The target was a bacterial protein of glycosyltransferase family 25, from Pseudomonadota, and the sequence may cover just one domain. Its binding site combined a partly hydrophobic helical face with neighbouring loops, both rich in arginine and lysine.

Target sequence: MPLPLVFINLERDAERRDRLQAQLQQTPLPSERFPAVWWADVPAAQAQQWYSDALNARQYYKPLRNGEKGCYASHIGAWQQLLASDAPALVVLEDDVRLTPQFTEVIEAIAALKEPWDMVKLLGRDREKTRSQRPLTGNTVLVDYARVPSMTAGYVISRAGAARLLERRQPFGRPIDVDLRFWWECGDLRILGVSPAAIELDDTSLVSSIWDERDTLTPAQRWRKFCMKMALTLGNAWHRRRLPRL

Starting 70-residue minibinder: MDFFERFELLILLIIRRLFRRGNIKLIKQFLDLIRELFKNSDSMDDDDDDDDFEAAVLRLLLSFIRIFRR

Predicted structure:
């Protein structure tokens, strides 16, 4: 049985939706749209279940933007949908990706994995540092990262991975791509990847938001950013020693 | 005590030890590496900048080992 797939999309982003749906129609995967969370519309009670200001103050160097909170909440919703179903895993895409010709073959190979895994990332840089790798299918290898990359535009998540994340990341205090890099906080969440990438970012995703990231940080926020990056670097180096190699 | 407070205490202890040893070359090397780490942490947060940060952390750890060897 092919794995189910959801793509996370805001209703107003019809062009992104249509472009991705056209590609997905060329695959045998049962796919559906997952409505993205628009944070401004979230009732206060639900917002408090998802995002914690107190946790943010302990874990991160600045408040999250509404887009970051909505993105994370959308992924939480997708994980909940997986656990409400009988499926063994779920392909989760953001709406600003293109599929490679090898996409379906790679997803089928991931579905057939016998090793324990919680998440397999579908996108990454050409030069990701790896601890180990092995052949997966065709020219694609399965990789175990030395350090989990930040790009979270597409992945396959298992029921076990979804359960671990739902247990530990409700509420959340960091952006999702940062939280995934702190994998040891979720009971040593096993995040693998594929190389070459099975998806690519759409050209429009690279243009839209770069200037918003140039917030002026206070001296205290700069210090906290430095400390967080130290915690991530040292924590990853220390905790990855427990992980089995491929 | 949260991680930020523990890390601040660690930096203070390293600085105090550097002054006790009086080795000007090691003090300068440590301060240069800390400045590099701050600069790298304040840049864009892409994975390339994080690789550079990791390399700088490894250099800091090697200097730390030299400082504490007798």
């Amino acid at each position: 049985m092919p794995l189910p797939l959801v793509f996370i999309n805001l209703e107003r982003d019809a062009e992104r939706r249509d472009r991705l749906q056209a590609q997905l129609q060329q695959t045998p995967l049962p796919s559906e749209r997952f409505p993205a969370v628009w944070w401004a519309d979230v009732p206060a009670a639900q917002a408090q279940q998802w995002y914690s200001d107190a946790l943010n103050a302990r874990q991160y160097y600045k408040p999250l933007r509404n887009g970051e909170k909505g993105c994370y909440a959308s992924h939480i919703g997708a994980w909940q949908q997986l656990l409400a179903s009988d499926a063994p895993a779920l392909v989760v895409l953001e709406d600003d990706v293109r599929l490679t010709p090898q996409f379906t073959e790679v997803i089928e190979a991931i579905a057939a994995l016998k090793e324990p895994w919680d998440m397999v990332k579908l996108l990454g840089r050409d030069r990701e540092k790896t601890r180990s790798q092995r052949p997966l299918t065709g020219n694609t290898v399965l990789v175990d990262y030395a350090r989990v990359p930040s790009m979270t535009a597409g992945y396959v998540i298992s029921r076990a991975g979804a359960a671990r994340l739902l247990e530990r990341r409700q509420p959340f205090g960091r952006p999702i791509d940062v939280d995934l890099r702190f994998w040891w906080e979720c009971g040593d969440l096993r995040i693998l990847g594929v190389s070459p990438a099975a998806i690519e970012l759409d050209d429009t995703s690279l243009v839209s938001s770069i200037w918003d990231e140039r917030d002026t940080l206070t001296p205290a926020q700069r210090w906290r950013k430095f400390c967080m990056k130290m915690a991530l670097t040292l924590g990853n180096a220390w905790h990855r020693r427990r992980l089995p190699r491929l | 005590m949260d991680f930020f407070e523990r890390f601040e205490l660690l930096i203070l202890l390293i600085i105090r030890r550097l002054f006790r040893r009086g080795n000007i070359k090691l003090i300068k090397q440590f301060l240069d590496l800390i400045r590099e780490l701050f600069k790298n942490s304040d840049s864009m947060d892409d994975d390339d900048d994080d690789d550079d940060f990791e390399a700088a952390v490894l250099r800091l750890l090697l200097s730390f080992i030299r400082i504490f060897r007798r």

The binder's three helices met target W223, F226, C227, M230 and T233, while its acidic residues faced target R125, K129, R147, R181, R222, K225 and K229. Nothing was measured in the laboratory: all structures and binding effects were computed. Each step added mutations to the template, the best design up to that point.

## Step 1: D42H+E54R

With D42H+E54R in place, predicted binding fell. D42, in binder helix 2, had formed a salt bridge with target R222, and E54, in helix 3, had paired with target K129 and R147. The variant could not be placed reliably, so its contacts were unknown. Removing acids and adding arginine beside a positive surface plausibly hurt. The starting design remained the template.

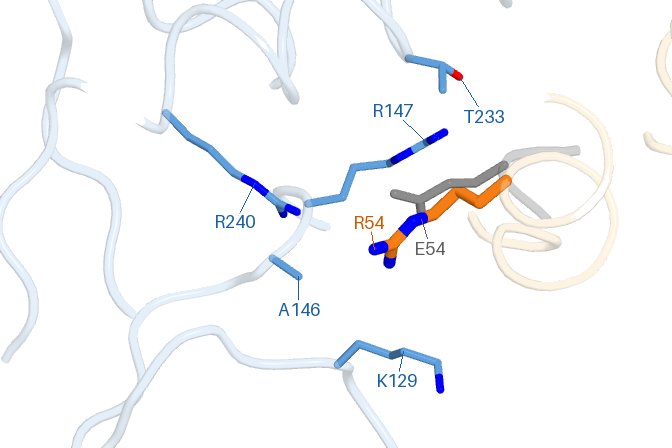
E54R near target K129, R147 and T233, with the old side chain gray, the new one orange and target residues blue. Throughout, dashed lines are the polar contacts of just the one model drawn; the text goes by what most predictions agree on, which may be fewer bonds.

## Step 2: D50Q+E54K

The D50Q+E54K variant's predicted affinity sank far below the template's, and it was discarded. D50, in helix 3, had bridged to target R181 and K229, and glutamine removed its charge. Lysine again made binder position 54 positive. No trustworthy pose emerged. The shared charge reversal was a likely culprit, although neither step tested it alone.

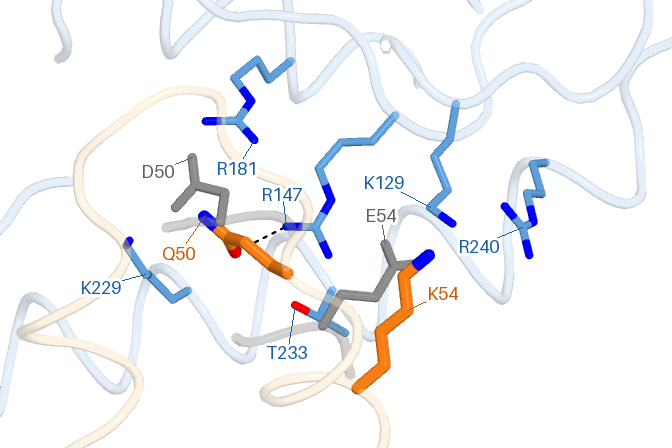
E54K and D50Q with target K129, R147, R181 and K229.

## Step 3: D2S

Predicted affinity following D2S turned out essentially unchanged, so the template stood. In the binder's N-terminal loop, aspartate had only grazed target R224, and serine only grazed target R58. A charge so loosely engaged apparently contributed little.

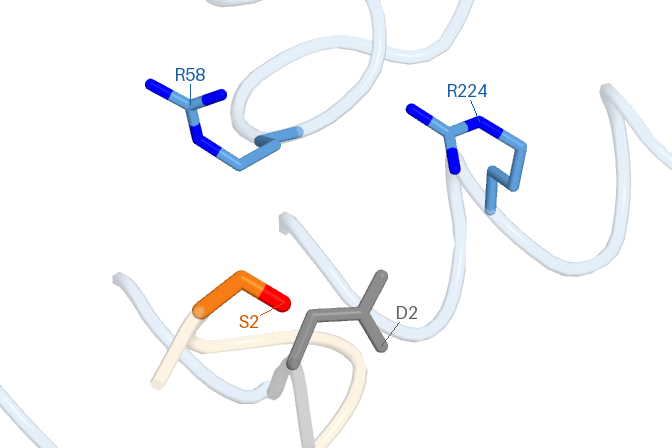
D2S beside target R58 and R224.

## Step 4: L37A+D47E+D50G

With L37A+D47E+D50G in place, modelled binding stayed about level. Alanine at binder position 37, in helix 2, still touched target F226. In helix 3, E47 lost aspartate's hydrogen bonds to target R125 and S150, and G50 gave up the pairing with target R181 and K229.

Meanwhile, binder D51 gained a salt bridge to target K129, and binder V57 reached target L234, which may have compensated. The variant was not kept, but it suggested that D50 was dispensable in this setting.

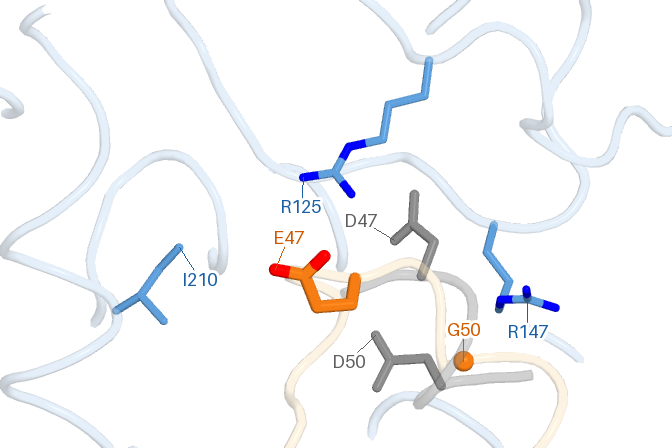
D47E and D50G near target R125 and R147, with the old binder laid onto the new pose.

## Step 5: F4A

The F4A variant's predicted affinity rose far above the template's. In helix 1, the phenylalanine had rested against target R58, R224 and C227, whereas alanine touched only C227. Its binder neighbour F3 left target A231 and settled against target R58, Q59 and Y60.

Trimming one ring seemed to let the adjacent ring find a better seat, showing how a residue with many contacts can still be in the way. F4A became the template.

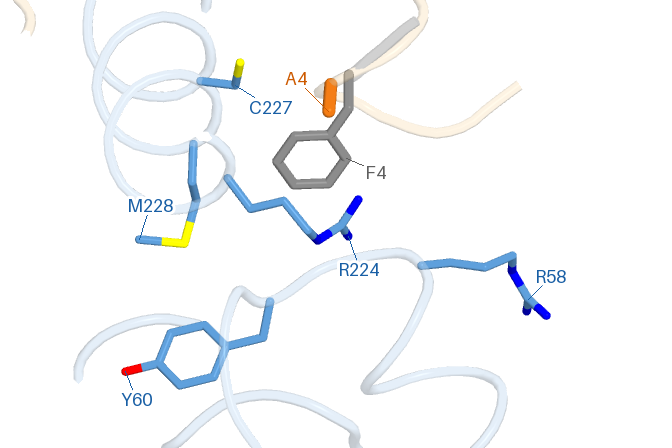
F4A among target R58, Y60, R224, C227 and M228.

## Step 6: S41Q+D42W+D50E

Computed affinity following S41Q+D42W+D50E came out lower, and the set was dropped. In helix 2, Q41 added contact with target K229 to that with F226, while W42 lay against target R222 without aspartate's salt bridge. E50 kept target R181 but traded K229 for a salt bridge with R147.

Binder D47 also lost contact with target P149 and the S150 backbone. The larger side chains may have disturbed the fit along that loop, though none could be blamed individually.

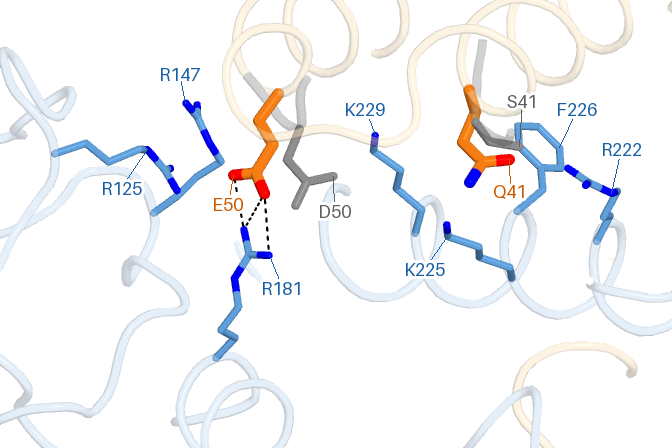
S41Q and D50E with target R147, R181, F226 and K229.

## Step 7: F7M+D46S

With F7M+D46S in place, predicted binding rose. Methionine, in helix 1, kept phenylalanine's contacts with target C227 and M230 but not F226, and binder L61 gained contact with target L234. Binder loop position 46 made no lasting contact before or after.

A flexible hydrophobic chain may have suited this surface better than a rigid ring, but D46S could also have contributed through loop shape or charge. Both mutations joined the template.

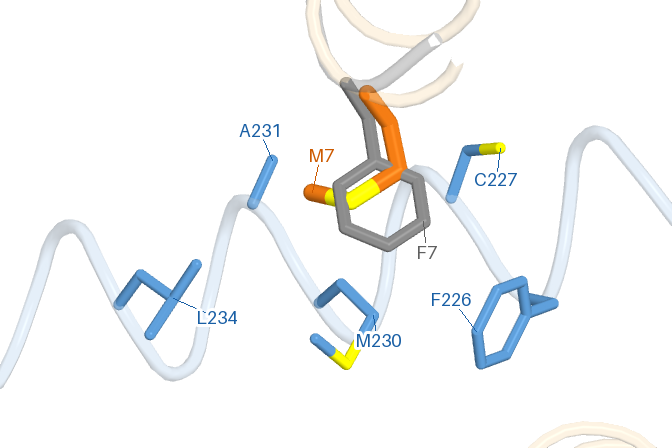
F7M against target F226, C227, M230 and L234.

## Step 8: M1G+S41A+D47E

The M1G+S41A+D47E variant's computed affinity dropped far below the template's, and it was set aside. Binder position 1 stayed clear of the target. A41 still touched target F226 and K229, but the backbone hydrogen bond to K225 disappeared.

E47 kept its hydrogen bonds to target S150, lost the one to R147 and exchanged a salt bridge with R181 for one with R125. Binder D51 lost target R125 and K129, and binder I34 lost target F226. These scattered changes did not clearly explain so large a fall.

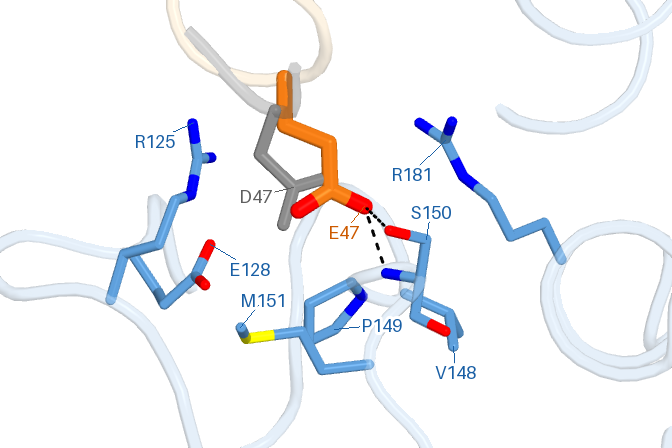
D47E with target R125, E128, P149, S150 and R181.

## Step 9: D42N+L58I

Predicted affinity following D42N+L58I was much the same, leaving the template unchanged. Asparagine still lay against target R222, though without the salt bridge, and binder position 58, in helix 3, made no steady contact in either form. The charge at binder position 42 therefore appeared unnecessary.

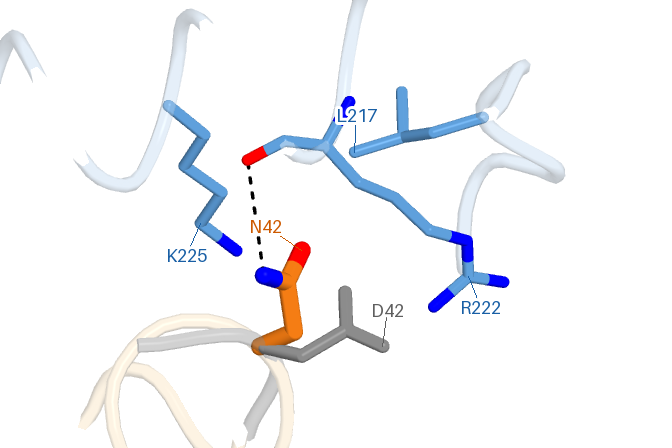
D42N near target L217, R222 and K225.

## Step 10: E8D

With E8D in place, modelled binding fell, so glutamate stayed. E8, in helix 1, had both hydrogen-bonded to target W223 and packed against it. Aspartate, one methylene shorter, kept only the hydrogen bond, and binder L61 lost target L234. Since the charge was the same, glutamate's reach probably mattered, along with its greater preference for helices.

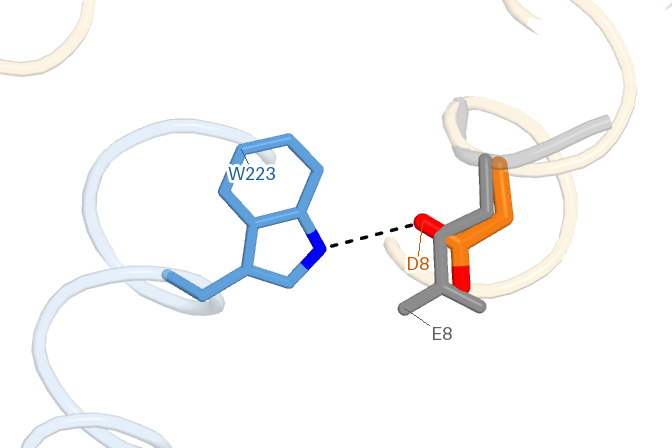
E8D beside target W223.

## Step 11: F38Y

The F38Y variant's predicted affinity stayed roughly level with the template's. Either ring, projecting from helix 2, nestled against target R222, W223 and F226. The added hydroxyl found no hydrogen-bond partner on the target, so the ring apparently did the work. Phenylalanine was retained.

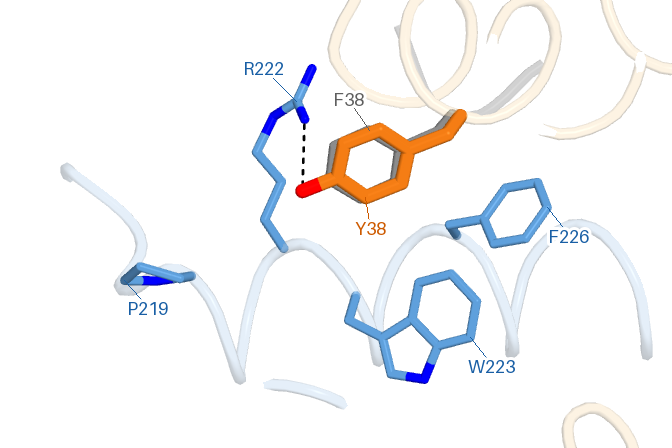
F38Y with target P219, R222, W223 and F226.

## Step 12: S41A+D42N+L61V

Predicted affinity following S41A+D42N+L61V turned out higher. A41 stayed on target F226, and its backbone hydrogen bond moved from target K225 to K229. N42 replaced the salt bridge to target R222 with a hydrogen bond to that residue's backbone. In helix 3, V61 only brushed target L234, while binder V57 took up that contact.

S41A and D42N had each appeared earlier in sets with no predicted gain, so the benefit may have come from L61V or from the combination. All three entered the template.

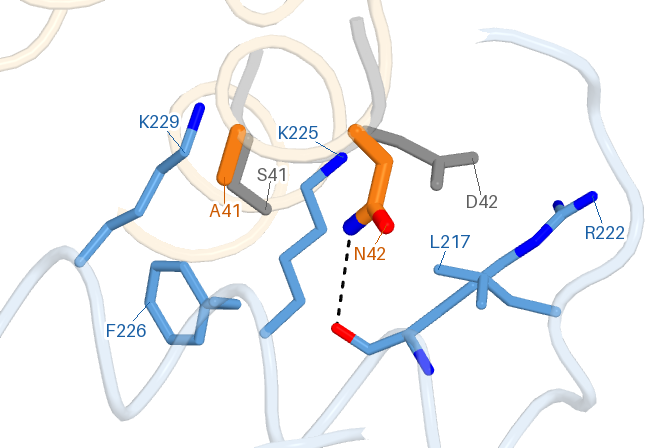
D42N and S41A with target R222, K225, F226 and K229.

## Step 13: E5D

With E5D in place, computed binding held about steady, and the mutation was not adopted. Neither residue at this helix 1 position engaged the target consistently. This was the same shortening as at binder position 8, but here there was no packing to lose.

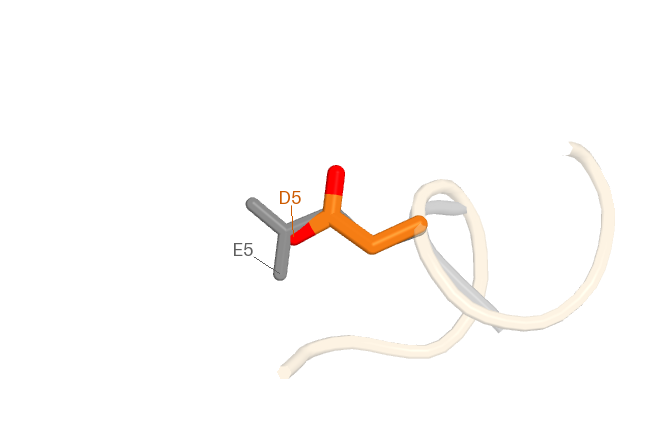
E5D, with no target residue close enough to be drawn.

## Step 14: L58I

The L58I variant's modelled affinity remained close to the template's. Binder L58 by now touched target T233. Isoleucine lost that contact, while binder M44 gained a backbone hydrogen bond to target K229. Either these changes offset each other or both were minor. Leucine stayed.

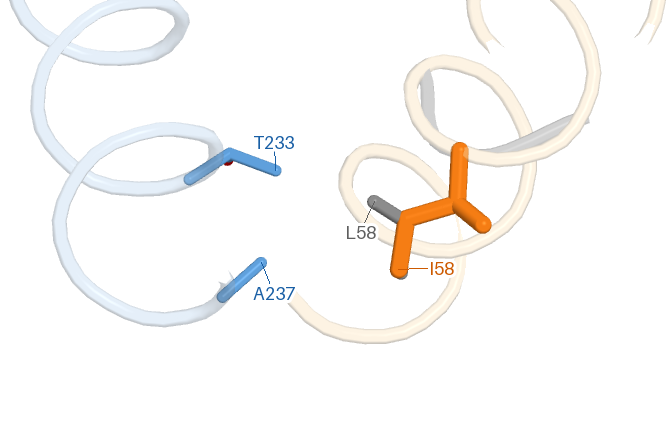
L58I near target T233 and A237.

## Step 15: E8D+D47E

Predicted affinity following E8D+D47E was lower, and the pair was rejected. D8 again hydrogen-bonded to target W223 without packing on it. E47 swapped aspartate's close fit against target R125, R147, P149 and S150 for just a salt bridge to R125. Binder D45 also lost its pairing with target K225 and K229, and binder A41 its hydrogen bond to K229.

Because E8D alone had already lowered predicted binding, D47E's share was uncertain.

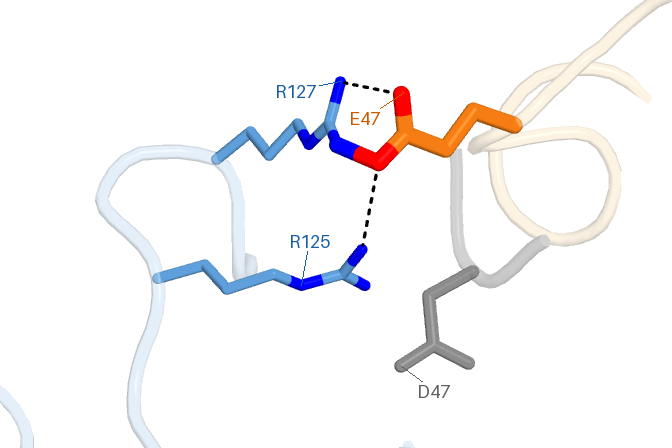
D47E near target R125 and R127, with the old binder laid onto the new pose.

## Step 16: F19L+D45N+D47E

With F19L+D45N+D47E in place, predicted binding stayed about level, and the template was retained. Binder position 19, in helix 1, had no stable target contact. In the binder's loop, N45 only skimmed target K225 and K229, where aspartate had formed salt bridges, and A41 lost its hydrogen bond to target K229.

This time E47 preserved the hydrogen bonds to target R125, R147 and S150 and added a salt bridge to R147, perhaps balancing those losses.

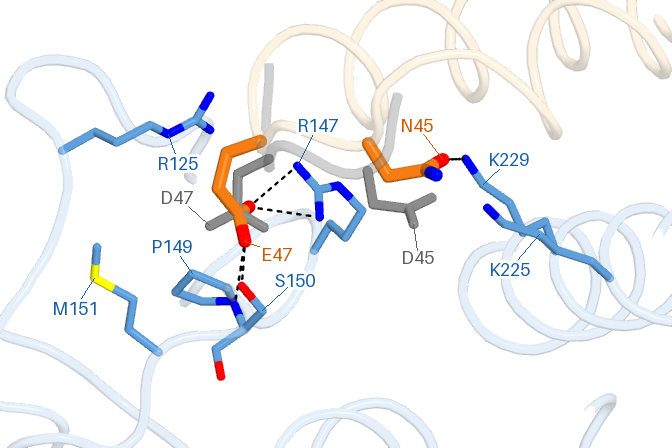
D47E and D45N with target R125, R147, S150, K225 and K229.

## What this target wants from a binder

The best design came from step 12 and carried F4A+F7M+S41A+D42N+D46S+L61V. Its predicted binding was far better than the starting design's, and its interface was modelled with confidence.

Final sequence: MDFAERMELLILLIIRRLFRRGNIKLIKQFLDLIRELFKNANSMDSDDDDDDFEAAVLRLVLSFIRIFRR

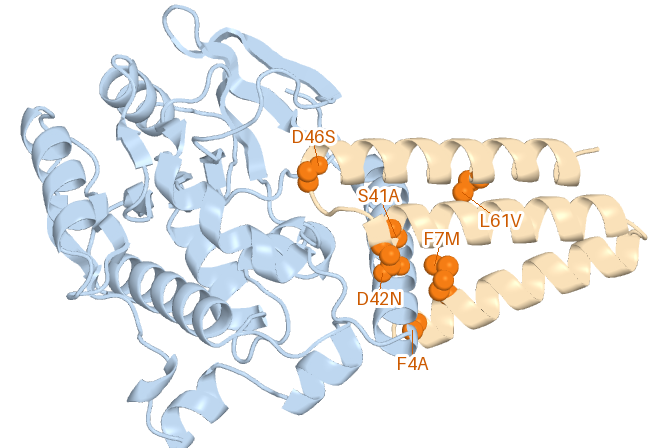
The final complex, with the target pale blue, the binder pale orange and side chains that differ from the start as orange spheres.

The predictions favored hydrophobic cover for the target helix running from W223 to L234. Binder M7, I34, L37, F38, F53 and V57 supplied it, and either phenylalanine or tyrosine served at position 38. The clearest single lesson was to keep binder position 4 small, apparently leaving F3 room against target R58, Q59 and Y60. Binder position 8 preferred glutamate, long enough both to hydrogen-bond to target W223 and to pack on it. Alanine at 41, asparagine at 42 and valine at 61 were favored as a group.

Around that core, the predictions favored acids facing the target's basic residues. Binder D48, D51 and E54 paired with target R125, R147 or R240, and D47 fitted against the target loop at S150. Individual charges at binder positions 42, 45 and 50 could be lost in some combinations without a predicted cost.

The changes to avoid were a bulky ring at binder position 4, a shorter acid at 8 and, probably, a positive charge at 54. Glutamate at 47 was never tested alone, but no variant carrying it was predicted to improve on its template, so aspartate remained the safer choice.